# Exploring an antibody interface with a bacterial D-alanine carrier protein

Target sequence: MADLSAVITGFIRENFIAGRSDVSIDPDESLIESGIMDSTGVLELVEYLESTFDIKVEDEELVPENLETVNNIITFLRAKGVA

Starting antibody Fv: VH: QVQLQESGAELVRPGASVKLSCKASGYTRSIGEFNWVKQRPGQGLEWIGNIDLFLNKINYNQKFKDKATLTVDKSSNTAYIQLSSPTSEDSAVYYCTRRPGYKVYWGQGTTLTVSA VL: DIQLTQSPALMSASPGEKVTMTCSASSSVNDMYWYQQKPRSSPKPWIYLTSNLASGVPARFSGSGSGTSYSLTISSMEAEDAATYYCQQFDSLPSTFGGGTKLELK

Predicted complex (target, then binder):
Amino acid sequence: MADLSAVITGFIRENFIAGRSDVSIDPDESLIESGIMDSTGVLELVEYLESTFDIKVEDEELVPENLETVNNIITFLRAKGVA
Amino acid sequence: QVQLQESGAELVRPGASVKLSCKASGYTRSIGEFNWVKQRPGQGLEWIGNIDLFLNKINYNQKFKDKATLTVDKSSNTAYIQLSSPTSEDSAVYYCTRRPGYKVYWGQGTTLTVSA
Amino acid sequence: DIQLTQSPALMSASPGEKVTMTCSASSSVNDMYWYQQKPRSSPKPWIYLTSNLASGVPARFSGSGSGTSYSLTISSMEAEDAATYYCQQFDSLPSTFGGGTKLELK
């Protein structure tokens, strides 16, 4: 994969920010607490990750520690074997 | 797809606590929300509150904060609403809804009647 | 709390007429949800995320809007469309419903 940060940030902008003003995405800031994503958006994120990176996200892996920030998502993907 | 099965109709005396259930089945993950909605006869819809399964957070409409207690059993994918000290004003249909993504799924509703 | 005001509260339409009803929010929301409810039945998902039709909803229905103003439109009234329609927002806690628009067949 090229730049995981760019891929993940691009998805977030397209799906959760489109139609809003210029919102900055800090890779260490909570997507949930910042209001960029809610629990409804977590399903969209998980489905995107599974299809794009050809991985399976288990129910016990559906926790904020894995998915709440861009950097959490990147770390999670690497743990699943995504380069 | 997602199907919600709510518990059966209840007839209770004033003050007798009651607990209603809502079991979700079908293709769902343990994310998104369970919501509860009240509808009195011939009236509109009121949001009672929800449980966010990803954040493990319960949110209440302040109107219902002292009336309703929401819980979930994730292992059985079942949400519950407990109504304390019921009065005739609590007689209504109680709907459970599930919002795993952007779509909303509704149960059939549970009729609660609080007798005089 | 975000109040949703539906207008009109009651309306009638003849078969084939265009129907438009509105849902106004007391402050800006990102999206609106709509439900159809017939007597003695649970509300049915009708429109989600402002403009997407729920499964099984006839193509004569559409939704639109942004900010504080949202609408549901039926391009050509059918008898089966007589029902009460509710809007709901999920953008601010507590989630809230509009008071409903009762649509009757004339």

The target is bacterial D-alanine--poly(phosphoribitol) ligase subunit 2. The site combines a hydrophobic patch (Ile32, Val42, Leu43, Leu62, Val63, Pro64, Leu67), the polar pair Ser39 and Thr40, and several acidic residues, including Asp38, Glu44, Glu50 and Asp59.

Antibody residues are marked HC (heavy chain) or LC (light chain) and numbered sequentially along each chain; unmarked residues belong to the target. At the start, HC Arg29 pairs with Glu50, HC Ile31, HC Phe54 and HC Leu55 cover the hydrophobic patch, HC Asp52 hydrogen-bonds to Ser39, and HC Tyr102 rests on Glu44. All structures and effects on binding here come from computation, not experiment. Each variant is compared with the working design, the best one up to that point.

## 1. HC S30P/E33Q

In CDR-H1, HC Ser30 grazes Asp59, while HC Glu33 lightly touches Ser39 and Thr40. The variant is predicted to improve binding and becomes the working design.

HC Pro30 packs against Asp59 and Leu62, whereas HC Gln33 remains in light contact. HC Arg29 gains a salt bridge to Asp59, and HC Leu55 reaches Ser39. Proline may steady the loop, and glutamine removes a negative charge facing an acidic surface, but their contributions cannot be separated.

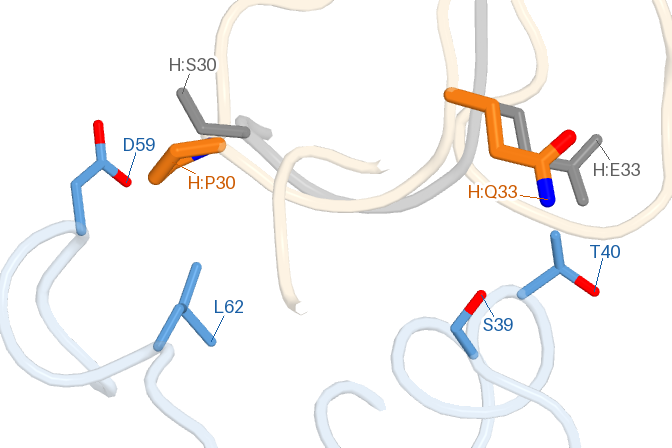
HC S30P/E33Q beside Ser39, Thr40, Asp59 and Leu62, with old side chains gray, new ones orange and target residues blue. Here and below, any dashes link polar atoms that lie close in one sampled model; a bond that most other predictions lack is treated as absent in the text.

## 2. HC P100Y

HC Pro100, in CDR-H3, only brushes Thr40 and Leu43. Tyrosine is favored by the calculation and is carried forward.

Its ring packs on Leu43, and neighboring HC Arg99 now forms a salt bridge with Asp38 and lies against Thr40. The gain probably combines hydrophobic burial with a better-placed arginine.

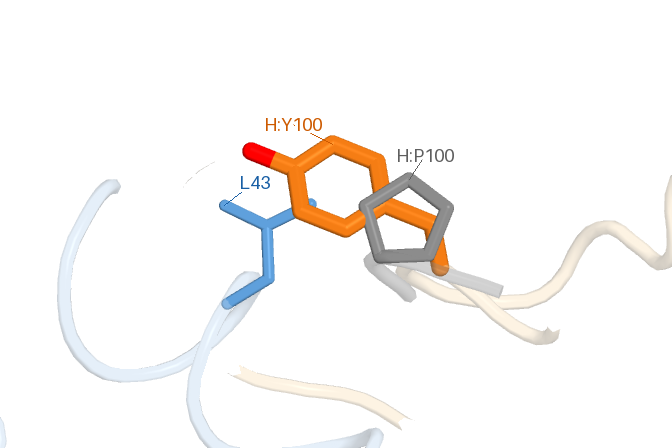
HC P100Y next to Leu43.

## 3. LC T50R/D91S

Neither LC Thr50 in CDR-L2 nor LC Asp91 in CDR-L3 makes lasting contact with the target. The score is essentially unchanged, and the working design stays.

The new residues do not engage either, and HC Tyr102 leaves Glu44. Making the antibody more positive is apparently not enough in itself.

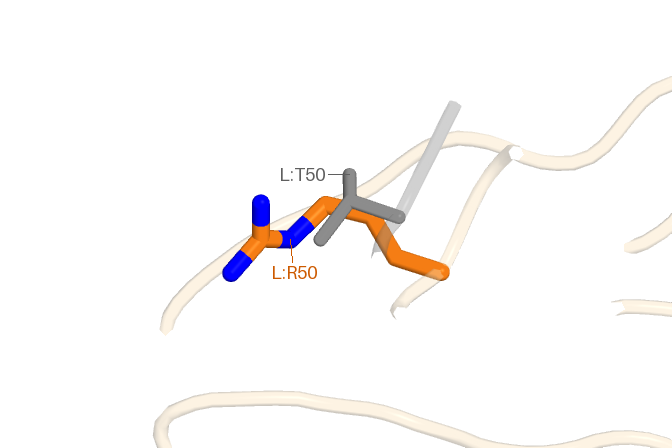
LC T50R, with no target residue near enough to draw.

## 4. HC Y100Q/G101P

HC Tyr100 packs on Leu43, and HC Gly101 skims Thr40 and Leu43. This pair is strongly disfavored by the calculation.

HC Gln100 hardly reaches Leu43. Although HC Pro101 packs there and HC Tyr102 meets Thr40, the salt bridge from HC Arg99 to Asp38 disappears. Losing the ring, constraining the backbone, or both could be responsible.

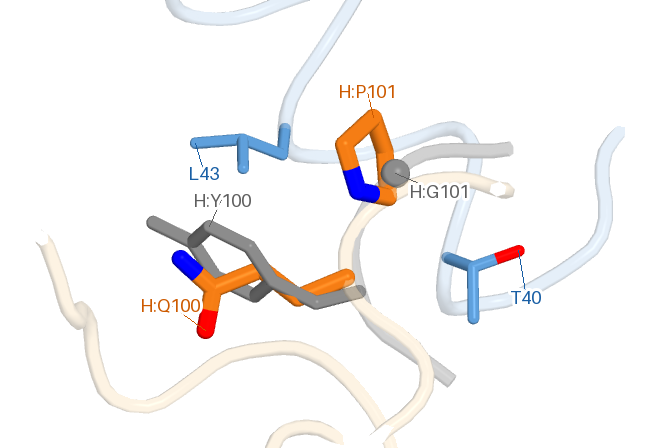
HC Y100Q/G101P with Thr40 and Leu43.

## 5. HC R29L/Y100R

HC Arg29 forms salt bridges with Glu50 and Asp59, hydrogen-bonds to the Val57 backbone and packs on Leu62, though it lies near the like-charged Lys56. HC Tyr100 covers Leu43. Replacing both is expected to hurt badly.

No reliable binding geometry emerges. Plausibly both mutations mismatch their surroundings, putting a hydrocarbon among carboxylates and a charge against a leucine.

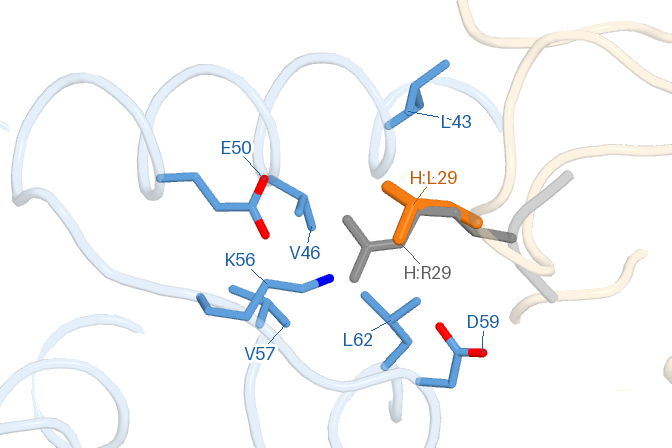
HC R29L amid Glu50, Lys56, Val57, Asp59 and Leu62.

## 6. HC R29K/G32R

Here lysine replaces HC Arg29, the partner of Glu50 and Asp59, and arginine replaces HC Gly32, which just touches Thr40. The variant is far inferior by the score.

Its placement on the target is uncertain, so explanations are tentative. Lysine keeps the charge but lacks arginine's broad hydrogen-bonding group, and a long side chain at HC position 32 may disturb the loop.

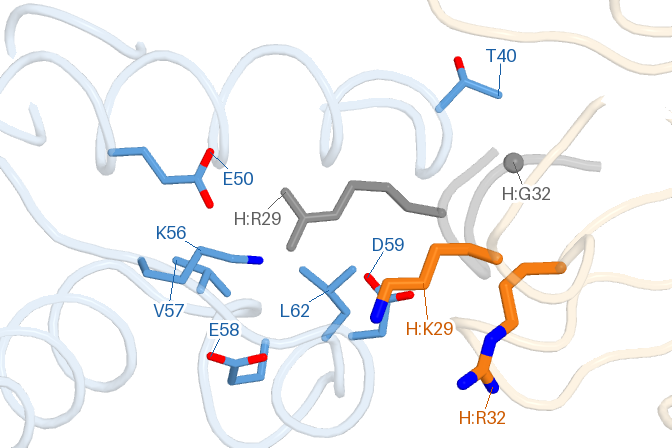
HC R29K/G32R laid onto the earlier design's pose, near Thr40, Glu50, Val57 and Asp59.

## 7. HC F54L/Y102T

HC Phe54, in CDR-H2, nestles among Ile32, Val42, Leu62, Val63, Pro64 and Leu67, while HC Tyr102 lies on Glu44. The two mutations are predicted to impair binding severely.

HC Leu54 retains only Val42, Leu62 and Val63, and HC Thr102 scarcely meets Glu44. Both smaller side chains give up packing, so either could contribute.

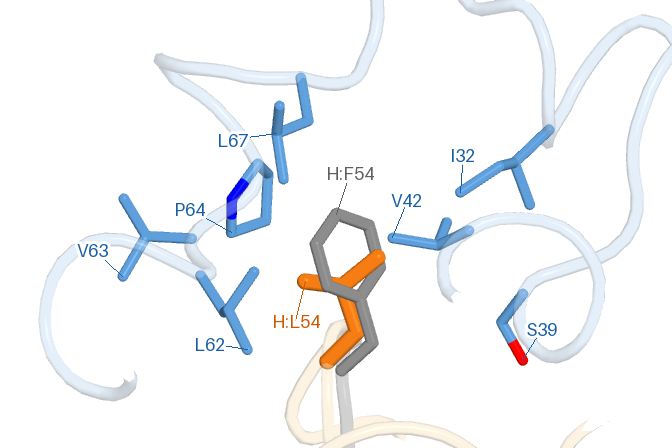
HC F54L among Ile32, Val42, Leu62, Val63, Pro64 and Leu67.

## 8. HC F54L

The same mutation of HC Phe54, in its hydrophobic pocket, now comes alone. The calculation heavily disfavors it.

Leucine holds just Val42 and Val63, and HC Arg99 loses its salt bridge to Asp38. This mutation is thus sufficient for a large predicted loss, probably because leucine cannot span the pocket as the flat ring does.

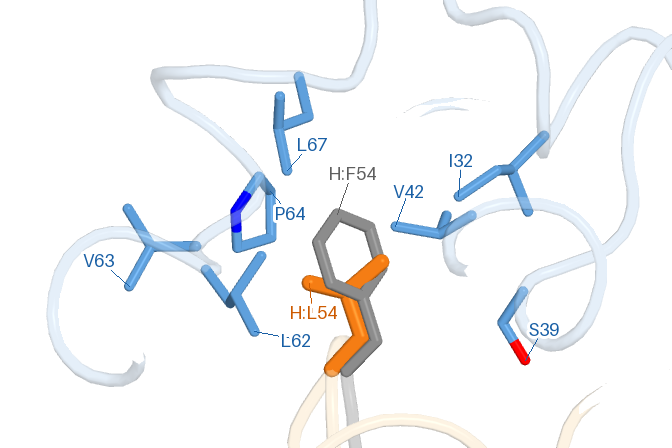
HC F54L facing Ile32, Val42, Leu62, Val63, Pro64 and Leu67.

## 9. HC R29Y/G101A

HC Arg29 links Glu50 and Asp59, while HC Gly101 sits lightly on Thr40 and Leu43. By the score, this variant is much inferior.

Yet new contacts abound. HC Tyr29 packs on Leu43, Val46 and Leu62 and hydrogen-bonds to Glu50. HC Ala101 packs on Leu43 and makes a backbone hydrogen bond with Thr40, and HC Tyr102 reaches Phe16, Asp38 and Thr40. These may not repay the lost salt bridges, though alanine could carry its own cost.

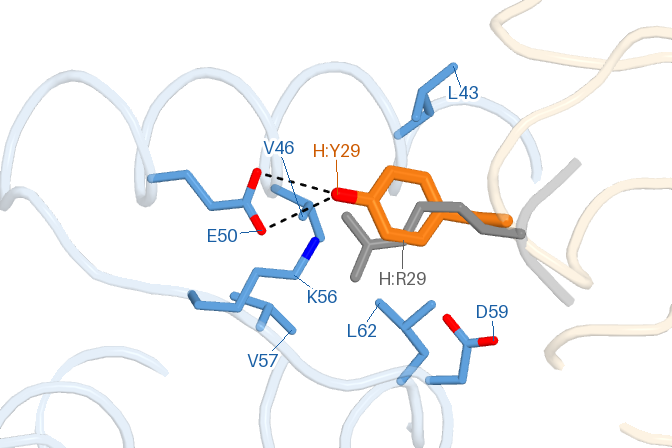
HC R29Y with Leu43, Val46, Glu50, Asp59 and Leu62.

## 10. HC R29L/G101W

Leucine takes the place of salt-bridging HC Arg29, and tryptophan that of HC Gly101, beside Thr40 and Leu43. A large impairment of binding is predicted.

HC Leu29 only grazes Asp59 and Leu62. HC Trp101 packs on Phe16, Asp38, Gly41 and Glu44 and hydrogen-bonds to Thr40 through its backbone, but HC Arg99 leaves Thr40 and HC Tyr102 leaves Glu44. The added bulk seems to displace neighbors without making up for the missing arginine.

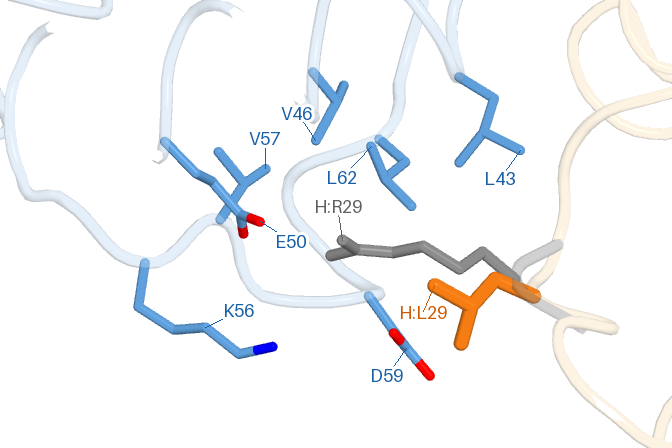
HC R29L near Glu50, Val57, Asp59 and Leu62.

## 11. LC T50R/S51P

LC Thr50 and LC Ser51, in CDR-L2, have no persistent target contacts. Mutating them is expected to help, and this variant becomes the working design.

Neither new residue engages the target. HC Gly101 gains a backbone hydrogen bond to Thr40, while HC Tyr102 leaves Glu44, suggesting an indirect adjustment of CDR-H3. LC T50R brought no gain alongside LC D91S, so the proline or the combination may matter; direct contacts do not explain the result.

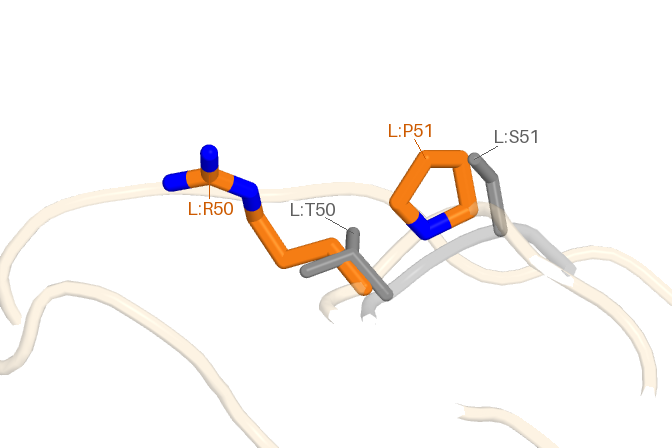
LC T50R/S51P, with no target residue close enough to show.

## 12. HC F54H

Histidine replaces HC Phe54 in the pocket running from Ile32 to Leu67. It is disfavored by the calculation.

The ring keeps Val42, Val63 and Pro64 but loses Ile32, Leu62 and Leu67, even as HC Tyr27 gains a hydrogen bond to Asp59. A smaller, more polar ring probably suits this hydrophobic pocket less well.

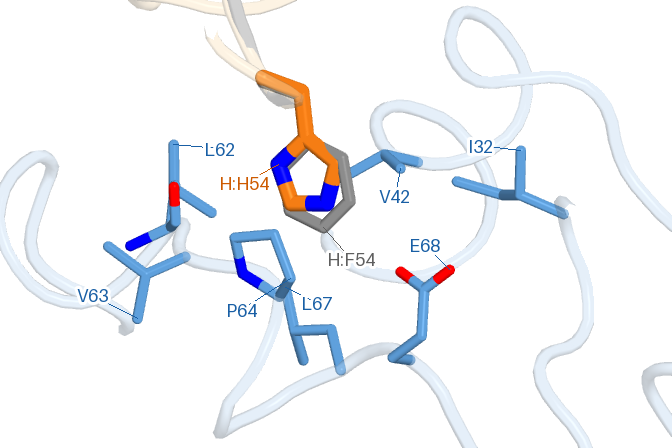
HC F54H among Ile32, Val42, Leu62, Val63, Pro64 and Leu67.

## 13. HC F54L with LC F90K

HC Phe54 fills its pocket, while LC Phe90 in CDR-L3 brushes Asp38. The combination is predicted to impair binding greatly.

HC Leu54 reaches only Val42, Leu62 and Val63, and LC Lys90 forms no salt bridge with Asp38. HC Tyr102 returns to Glu44, but HC Gly101 loses its bond to Thr40. The underfilled pocket could suffice to explain the loss.

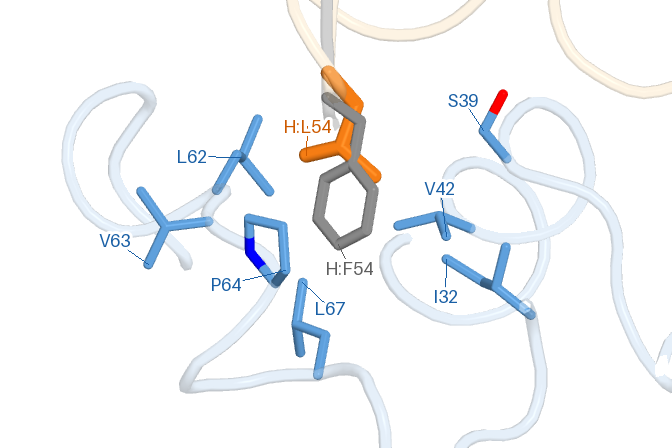
HC F54L against Ile32, Val42, Leu62, Val63, Pro64 and Leu67.

## 14. HC Q33E/F54W

In the working design, HC Gln33 now hydrogen-bonds to Ser39 and packs on Thr40, while HC Phe54 occupies the hydrophobic pocket. The score rates this variant far inferior.

HC Trp54 keeps most pocket contacts, adds Ser39 and hydrogen-bonds to the Leu62 backbone, and HC Tyr27 bonds to Asp59. However, HC Leu55 loses Ile32, and HC Glu33 only skims Ser39 and Thr40. Crowding by tryptophan and the restored negative charge are both plausible causes.

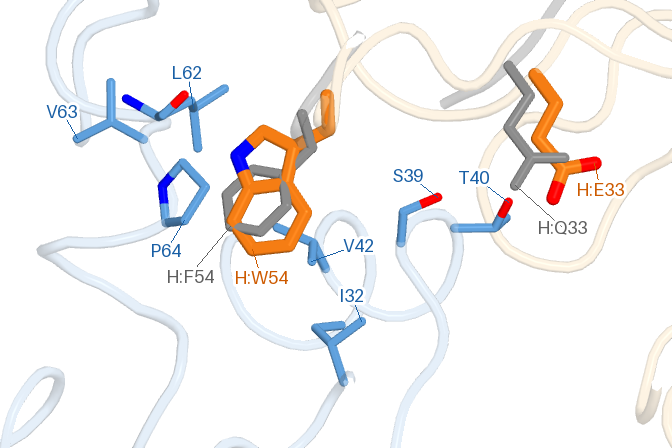
HC Q33E/F54W with Ile32, Ser39, Thr40, Val42 and Leu62.

## 15. HC G32Q

HC Gly32 makes glancing contact with Thr40. Glutamine here is expected to hurt.

It finds no stable partner on the target. The contacts explain little, but the loop may need glycine's small size or backbone freedom.

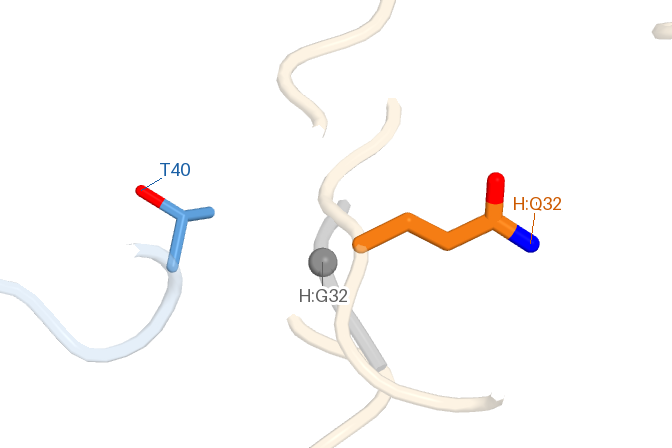
HC G32Q near Thr40.

## 16. HC F54I with LC F90R

Isoleucine replaces HC Phe54 in the hydrophobic pocket, and arginine replaces LC Phe90 at the edge of Asp38. The calculation strongly disfavors the pair.

The complex cannot be modelled with confidence. Branched isoleucine may fill the pocket poorly, as leucine does, but the LC mutation could also contribute.

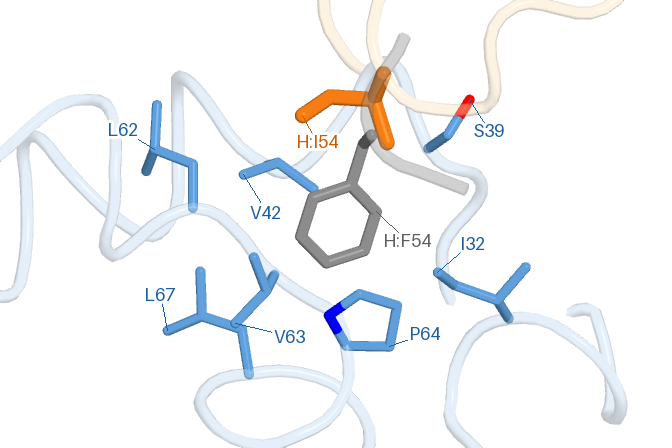
HC F54I beside Ile32, Val42, Leu62, Val63, Pro64 and Leu67.

## 17. HC R29Y/G101P

HC Arg29 engages Glu50, Asp59, Val57 and Leu62, and the HC Gly101 backbone hydrogen-bonds to Thr40. Changing both is expected to hurt substantially.

HC Tyr29 packs on Leu43 and Leu62 without the salt bridges. HC Pro101 packs on Thr40 and Leu43 but loses the hydrogen bond. HC Tyr102 gains a bond to Glu44 and HC Phe54 touches Ser39, yet these apparently cannot replace the lost polar interactions.

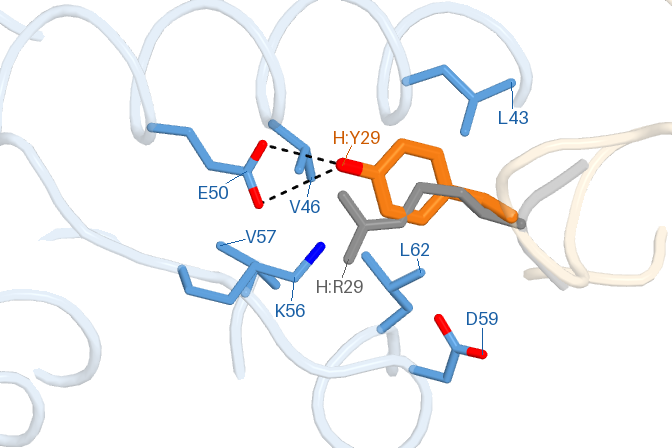
HC R29Y with Leu43, Glu50, Asp59 and Leu62.

## What the target wants

The best design is variant 11, carrying HC S30P/E33Q/P100Y and LC T50R/S51P. It is far superior to the start by the score, and its interface is confidently predicted.

Final sequence: VH: QVQLQESGAELVRPGASVKLSCKASGYTRPIGQFNWVKQRPGQGLEWIGNIDLFLNKINYNQKFKDKATLTVDKSSNTAYIQLSSPTSEDSAVYYCTRRYGYKVYWGQGTTLTVSA VL: DIQLTQSPALMSASPGEKVTMTCSASSSVNDMYWYQQKPRSSPKPWIYLRPNLASGVPARFSGSGSGTSYSLTISSMEAEDAATYYCQQFDSLPSTFGGGTKLELK

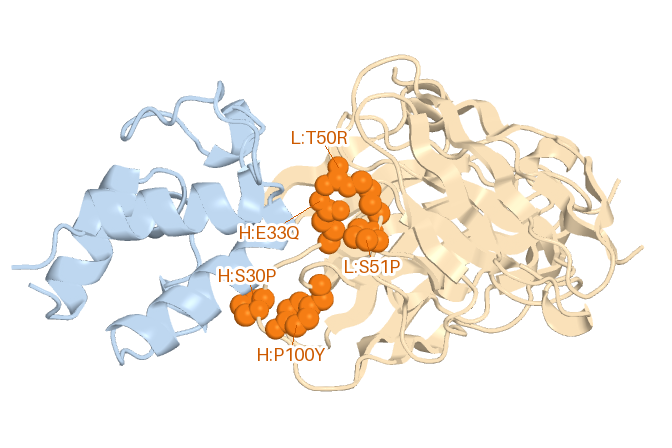
The final complex, with the target pale blue, the antibody pale orange and side chains that differ from the start as orange spheres.

The predictions favor a heavy-chain interface with a hydrophobic center flanked by arginines. HC Phe54 has the clearest support: its pocket prefers a nonpolar aromatic ring to leucine or histidine, while tryptophan and isoleucine are unresolved in isolation. HC Pro30, HC Ile31, HC Leu55 and HC Tyr100 extend the packing over Leu62, Val42, Ile32 and Leu43.

HC Arg29 pairs with Glu50 and Asp59, and HC Arg99 with Asp38. Every variant lacking HC Arg29 is strongly disfavored, although each has a second mutation. Ser39 and Thr40 take hydrogen bonds from HC Gln33, HC Asp52 and the HC Gly101 backbone.

The calculations favor keeping glycine at HC position 32 and, less certainly, 101, along with a neutral amide at HC position 33 and the indirectly acting LC T50R/S51P pair. They argue against shrinking the pocket-filling ring, trading salt bridges for extra packing, or counting on added positive charge that has no partner.